# A nanobody against a YopX domain protein, mutation by mutation

The surface our binder covers has two parts: a strand at the target's N-terminus, with a loop beside it, and a loop near the C-terminus. The target is a YopX protein domain-containing protein from Companilactobacillus, and the binder is a nanobody. Every structure and binding outcome we will discuss comes from a prediction model, and none has been measured.

Here is the target: MKSQQIWIVKLNNKNDKLNQIMHKNLSYFFLTNQESQLLKDETLTDIPLDDHDPKKVKYVVGVPEETNLVVCLYRVSEKNLEIKDDHFTWIVGKEVDRIPEFNNLEVGDKIQ

And here is the starting nanobody: QVQLQESGGGLVQAGGSLRLSCAASGNTSGIYFMGWYRQAPGKEREFVASITWGGSTNYADSVKGRFTISRDNAKNTVYLQMNSLKPEDTAVYYCAVVELKEGVDILVTIYWGQGTQVTVSS

This is the structural model for those sequences.
Amino acid sequence: MKSQQIWIVKLNNKNDKLNQIMHKNLSYFFLTNQESQLLKDETLTDIPLDDHDPKKVKYVVGVPEETNLVVCLYRVSEKNLEIKDDHFTWIVGKEVDRIPEFNNLEVGDKIQ
Amino acid sequence: QVQLQESGGGLVQAGGSLRLSCAASGNTSGIYFMGWYRQAPGKEREFVASITWGGSTNYADSVKGRFTISRDNAKNTVYLQMNSLKPEDTAVYYCAVVELKEGVDILVTIYWGQGTQVTVSS
């Protein structure tokens, strides 16, 4: 039996700059390259390992802590995974429009 | 560790009906929803229908009105009733089960069944 995994990262929405970037993306405004990189770094960097194993994760999805609305989606792979102490980082992630395997999940969808 | 057992595929004449079943077993405590996807030769796998534990359903436009998804929560089993079948419905049908595991973040695991062939002849 095959399986696929998606990591949903809860993003801190108390940082004013990050919150503004997330709101921009939800409102279909284009992000600058700097804004896009900040959102990606906050989503893919220094994630707590908790009880979950990131090695087989194919996609990472960012949601604000309070709303569960998807603000960003990235494709990742194990070869770009760095584990350090109780945290990990995907060094490279490619922004994607949707995740077909999870009901075509895209920016603006709510994860219940 | 979720195990899936699919059944109900086969050969049927156009206009006919089939009912697919998919039973989930093992550690089923985290199941978020169950559904069906299909893949015809030379095509990408496409969504067909899904149902949440609460009974909310979703369908691809191509099957609305002809297919009905349902679930027996006590048996962790999902069914796909396929009526008015057409040759373009010919595909391997895959059961999918989506598990959520909460913590600091959320880990989503999508388990796939082995697939069952549905062939609709004209």

Residues are numbered sequentially along each chain, without an antibody numbering scheme. At the start, the binder's CDR3 lies along the target's N-terminal strand, with binder I106, V108 and I110 making backbone hydrogen bonds to target I8, I6 and Q4. Binder F33 and V98 rest against target F102. A script chooses the mutations, all in the binder, and each variant is compared with the parent sequence, meaning the best design so far.

## L107V + I110V + Y111P

We begin in CDR3 with L107V + I110V + Y111P, which comes out far behind in the prediction. The model cannot place this binder reliably. In the parent, L107 touches target Q5 and H52, I110 touches target E101 and F102, and Y111 touches target M1 and S3. The valines shorten two side chains, and proline removes a backbone NH in a paired strand. Any of these could contribute.

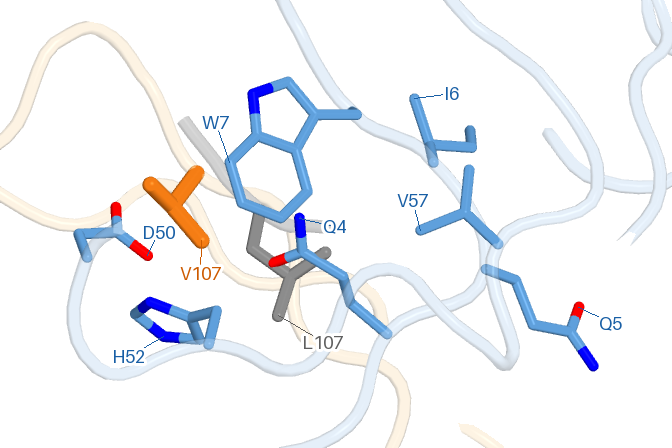
L107V near target Q5, W7 and H52, with the old side chain in gray, the new one in orange and target residues in blue. Each close-up shows one of several predicted models, with close polar atoms joined by dashes; the text goes by what most predictions agree on, which may be fewer bonds.

## L107Y

On its own, L107Y comes out ahead in the prediction. Leucine lay against target Q5 and H52. Tyrosine keeps H52, reaches target W7 and D50, and hydrogen bonds to D50. An aromatic ring with a polar tip plausibly suits this mix of rings and a carboxylate, even though binder T109 lets go of target Q5. This becomes the parent sequence.

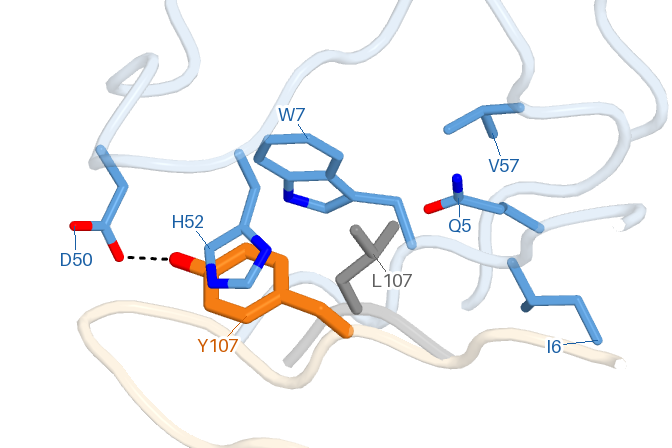
L107Y beside target W7, D50 and H52.

## D105E

The prediction puts D105E behind the parent. This CDR3 aspartate hydrogen bonds to target W7 and the K10 backbone, and lies against W7, I8 and V9. Glutamate keeps target V9 and K10 and reaches I47, but leaves W7 and I8. The charge is the same, so the extra length probably carries the side chain away from a useful seat on the tryptophan. We keep D105.

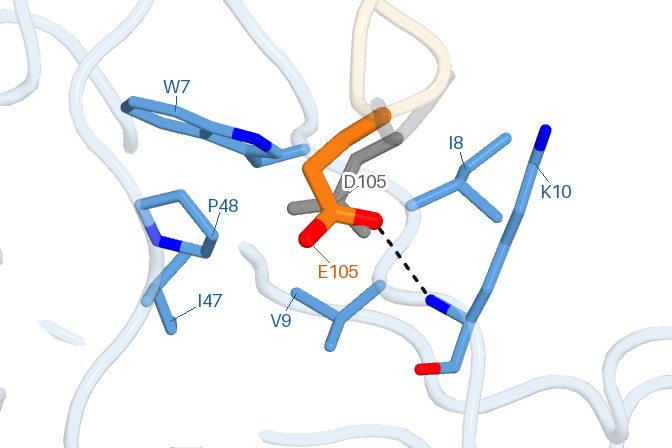
D105E among target W7, V9, K10 and I47.

## I106V + Y107A

With I106V + Y107A, the binder falls far behind, and the prediction offers no trustworthy complex. The parent's I106 touches target I8 and K10, while alanine at 107 gives up both the ring and its bond to target D50. Trimming adjacent CDR3 side chains probably leaves too little to hold the strand, though we cannot divide the blame.

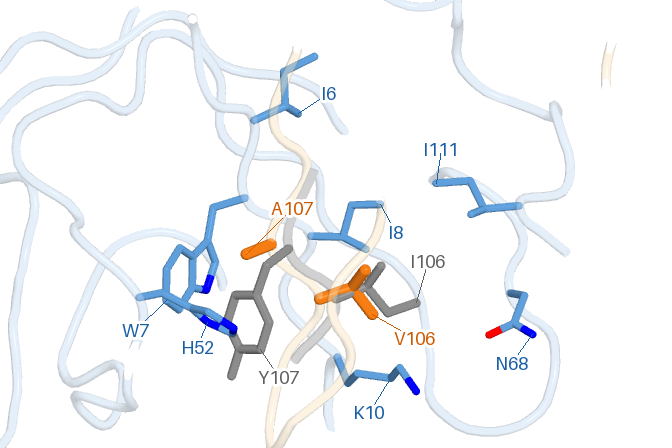
I106V + Y107A near target W7, I8, K10 and H52.

## Y107F

Y107F removes only a hydroxyl, and it comes out behind in the prediction. Phenylalanine still meets target W7 and H52, and adds Q5, but contact with target D50 disappears, both here and at binder V104. This is our cleanest evidence that the bond to D50 contributes to tyrosine's advantage. Y107 stays.

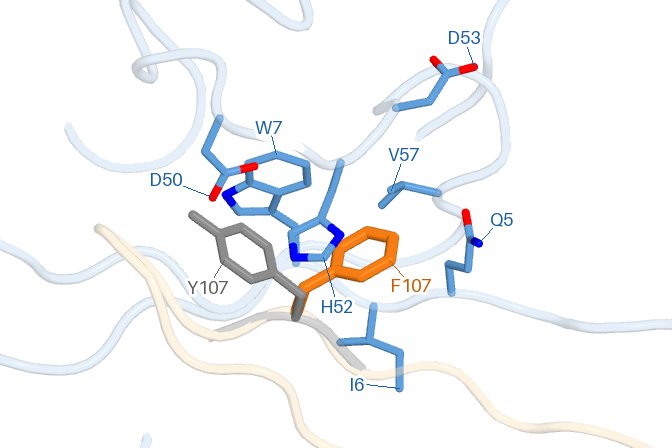
Y107F beside target W7, D50 and H52.

## F33Y + Y107L + I110V

The combination F33Y + Y107L + I110V also trails the parent in the prediction. In CDR1, Y33 keeps its contacts with target F102 and N103 and adds a hydrogen bond to the N103 backbone. However, L107 gives up target W7 and D50, and V110 keeps its backbone pairing but no longer reaches target E101. Those losses could mask a benefit at 33.

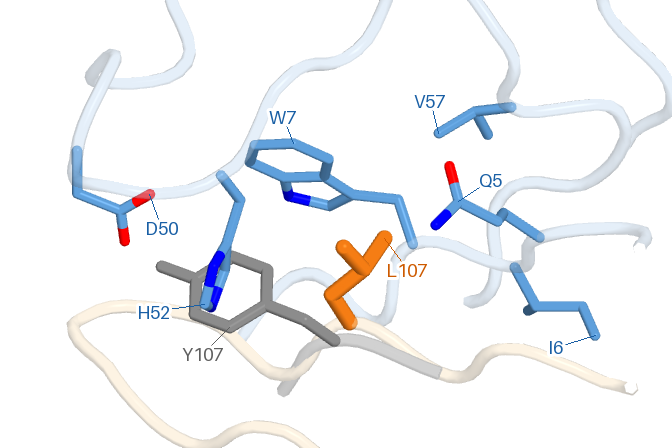
Y107L near target Q5, W7, D50 and H52.

## V108Y

A single mutation, V108Y, lands far behind in the prediction, with no dependable placement of the binder. This CDR3 valine sits among target I6, I8 and F102, where the two parts of the surface meet. Tyrosine is probably too large for that hydrophobic space, and may push the paired backbones apart.

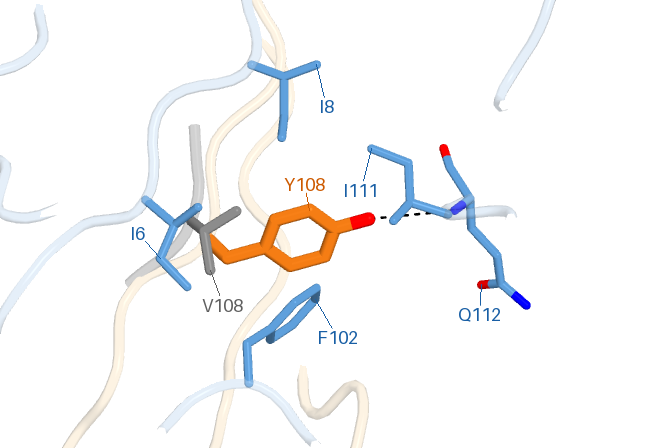
V108Y among target I6, I8 and F102.

## D105N + Y107V + I110V

For D105N + Y107V + I110V, the prediction again leaves the variant behind. N105 touches target W7 and bonds to the P48 backbone, but loses I8, V9 and K10. V107 gives up target D50, V110 gives up target E101, and binder V108 slips off target I8. CDR3 seems to loosen in several places, so we cannot judge the asparagine alone.

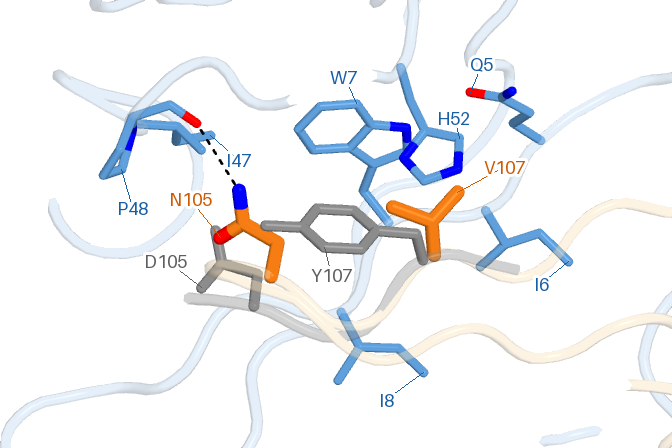
D105N + Y107V near target W7, P48 and H52.

## F33Y + N58K + D105L

Together, F33Y + N58K + D105L come out ahead in the prediction. Y33 again bonds to the backbone of target N103. In CDR2, N58 bonded to N103, whereas the longer, positive K58 reaches the backbones of target N103 and N104 and forms a salt bridge with target D109.

L105 surrenders aspartate's hydrogen bonds and settles against target W7, V9 and I47, a hydrophobic patch that should suit leucine. It touches both W7 and V9, as aspartate does and as glutamate and asparagine do not. No mutation is isolated here, and all three enter the parent sequence.

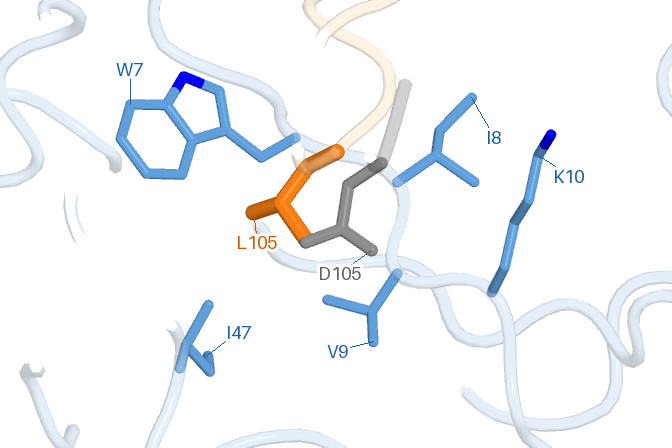
D105L among target W7, V9 and I47.

## V108I + Y111N

Back in CDR3, V108I + Y111N comes out far behind in the prediction. Isoleucine keeps valine's contacts with target I6, I8 and F102, so the contacts reveal no problem there, although crowding is possible. Y111 now rests against target K2 in the parent, and asparagine only grazes K2 and S3. Losing that aromatic surface may matter, but the size of the drop is not well explained.

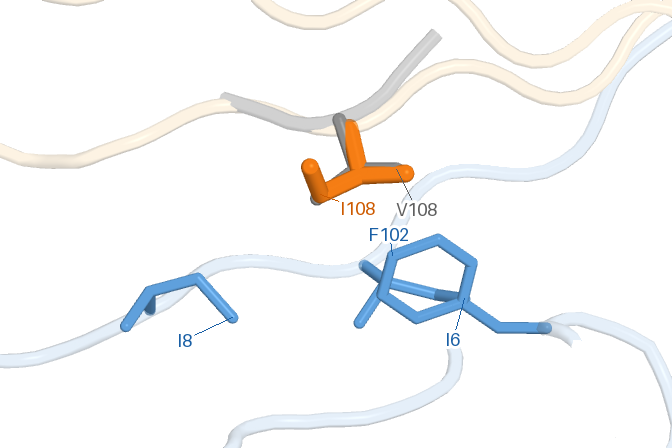
V108I among target I6, I8 and F102.

## Y32H + V98I

The pair Y32H + V98I moves ahead of the parent in the prediction. In CDR1, H32 keeps tyrosine's contact and backbone bond with target Q112, but drops F102, K110 and I111. In CDR3, I98 extends from target F102 to N103. Meanwhile, binder Y33 and T52 both gain contact with target Q112. A smaller ring and a larger aliphatic group may let these loops fit more closely, though neither is tested alone. Both are carried forward.

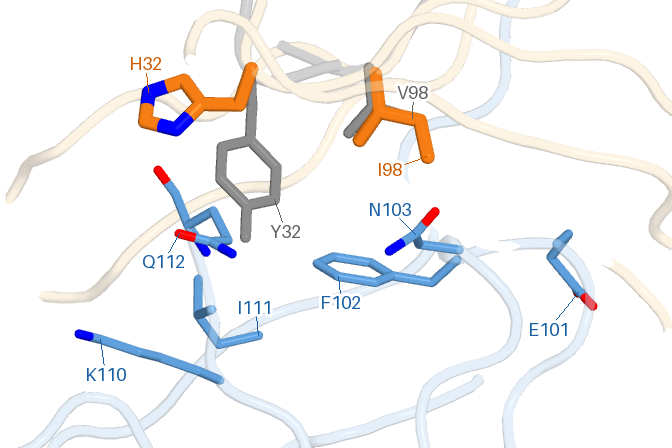
Y32H + V98I near target F102, N103 and Q112.

## S56T + Y111S

S56T + Y111S comes out behind in the prediction. In CDR2, serine and threonine alike only brush target Q112. S111 trades tyrosine's contact with target K2 for a faint one with M1 and K2, and binder T109 loses its packing against target Q4. Position 111 is the likelier cause, since a ring can lie along lysine's hydrocarbon chain in a way serine cannot.

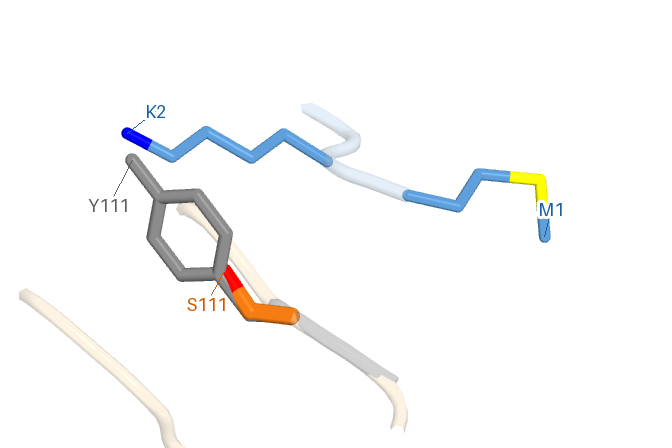
Y111S beside target M1 and K2.

## S50H + L105F + Y107L

The prediction places S50H + L105F + Y107L far behind. In CDR2, H50 keeps serine's hydrogen bond to target N103 and presses against it, while binder Y33 and I98 lose their packing there. F105 turns toward target D50, keeping W7 but abandoning V9 and I47, and L107 cannot bond to D50. Added bulk at 50 and 105 may compound the missing hydroxyl.

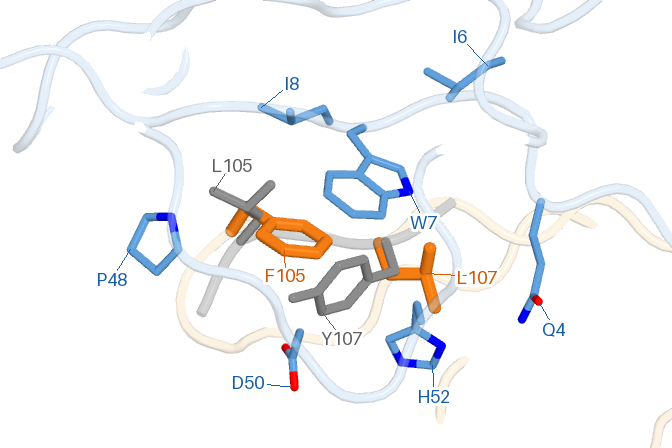
L105F + Y107L near target W7, D50 and H52.

## Y33H + I106W

Y33H + I106W ends up far behind in the prediction. H33 bonds to the backbone of target I111 but loses tyrosine's contacts with F102, N103 and Q112. W106 keeps target I8 and K10 and extends to I111 and Q112, while binder H32 loses its bond to Q112 and binder T52 loses its contact. The tryptophan may intrude on the target's C-terminus, or histidine may be too small to replace Y33.

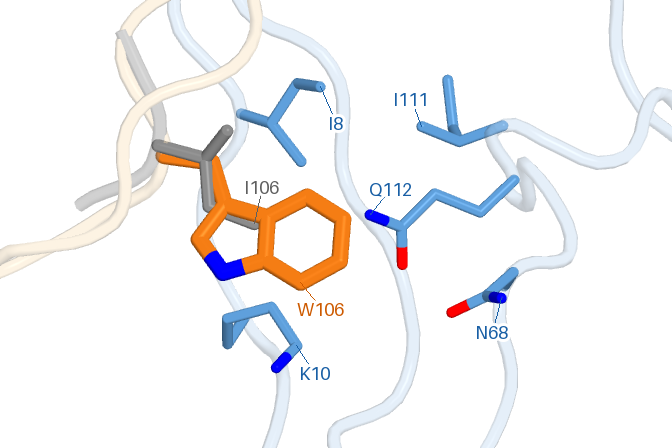
I106W among target I8, K10, I111 and Q112.

## I98R + L105S

With I98R + L105S, the prediction drops far behind and yields no reliable arrangement. Arginine brings a long, charged side chain to where isoleucine meets target F102 and N103. Serine is probably too small and polar to cover target W7, V9 and I47. Either CDR3 mutation could be responsible.

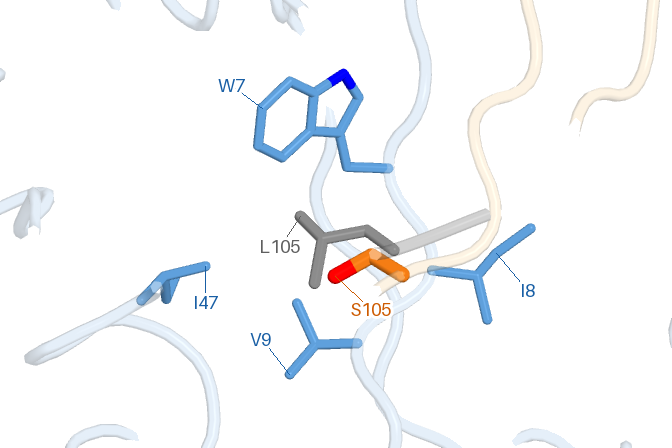
L105S near target W7, V9 and I47.

## H32Y + K58N

Restoring two starting residues, H32Y + K58N comes out far behind in the prediction. Y32 makes the same contacts with target Q112 as histidine, although binder Y33 loses its own. N58 bonds only to target N103, giving up N104 and the salt bridge with D109. That points toward the lysine as important, but the ring at 32 may share responsibility.

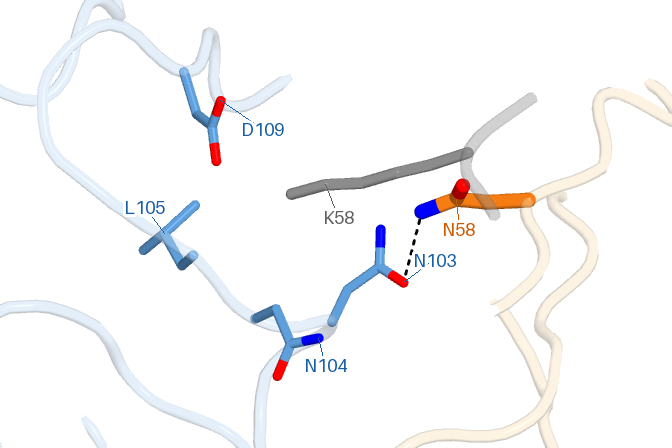
K58N near target N103, N104 and D109.

## The overall best design

The best design carries Y32H + F33Y + N58K + V98I + D105L + L107Y. It comes out far ahead of the start in the prediction, with a confidently modelled interface.

Here is its sequence: QVQLQESGGGLVQAGGSLRLSCAASGNTSGIHYMGWYRQAPGKEREFVASITWGGSTKYADSVKGRFTISRDNAKNTVYLQMNSLKPEDTAVYYCAVIELKEGVLIYVTIYWGQGTQVTVSS

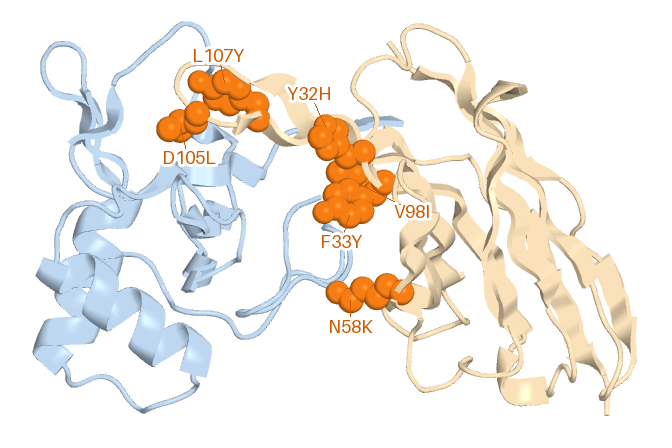
The whole final complex, with the target in pale blue, the binder in pale orange and side chains that differ from the start as orange spheres.

## What this target wants from a binder

The predictions favor a CDR3 that pairs with the target's N-terminal strand through binder positions 106, 108, 110 and 112. The firmest side-chain evidence, from single mutations, supports tyrosine at binder 107, against target W7 and H52 and bonded to D50, and compact valine at binder 108, among target I6, I8 and F102.

The rest is inferred from combined mutations. Along the strand, the predictions favor binder L105 spanning target W7, V9 and I47, isoleucines at binder 106 and 110, and binder Y111 against target K2. Toward the C-terminus, they favor binder Y33 and I98 around target F102 and N103, binder H32 beside target Q112, and a positive binder K58 that reaches target D109.

What they disfavor most clearly is a bulky ring at binder 108, loss of the hydroxyl at 107, and glutamate at 105. More tentatively, avoid shrinking the side chains at 110 and 111, placing large rings at 105 or 106, or bringing a charge to 98.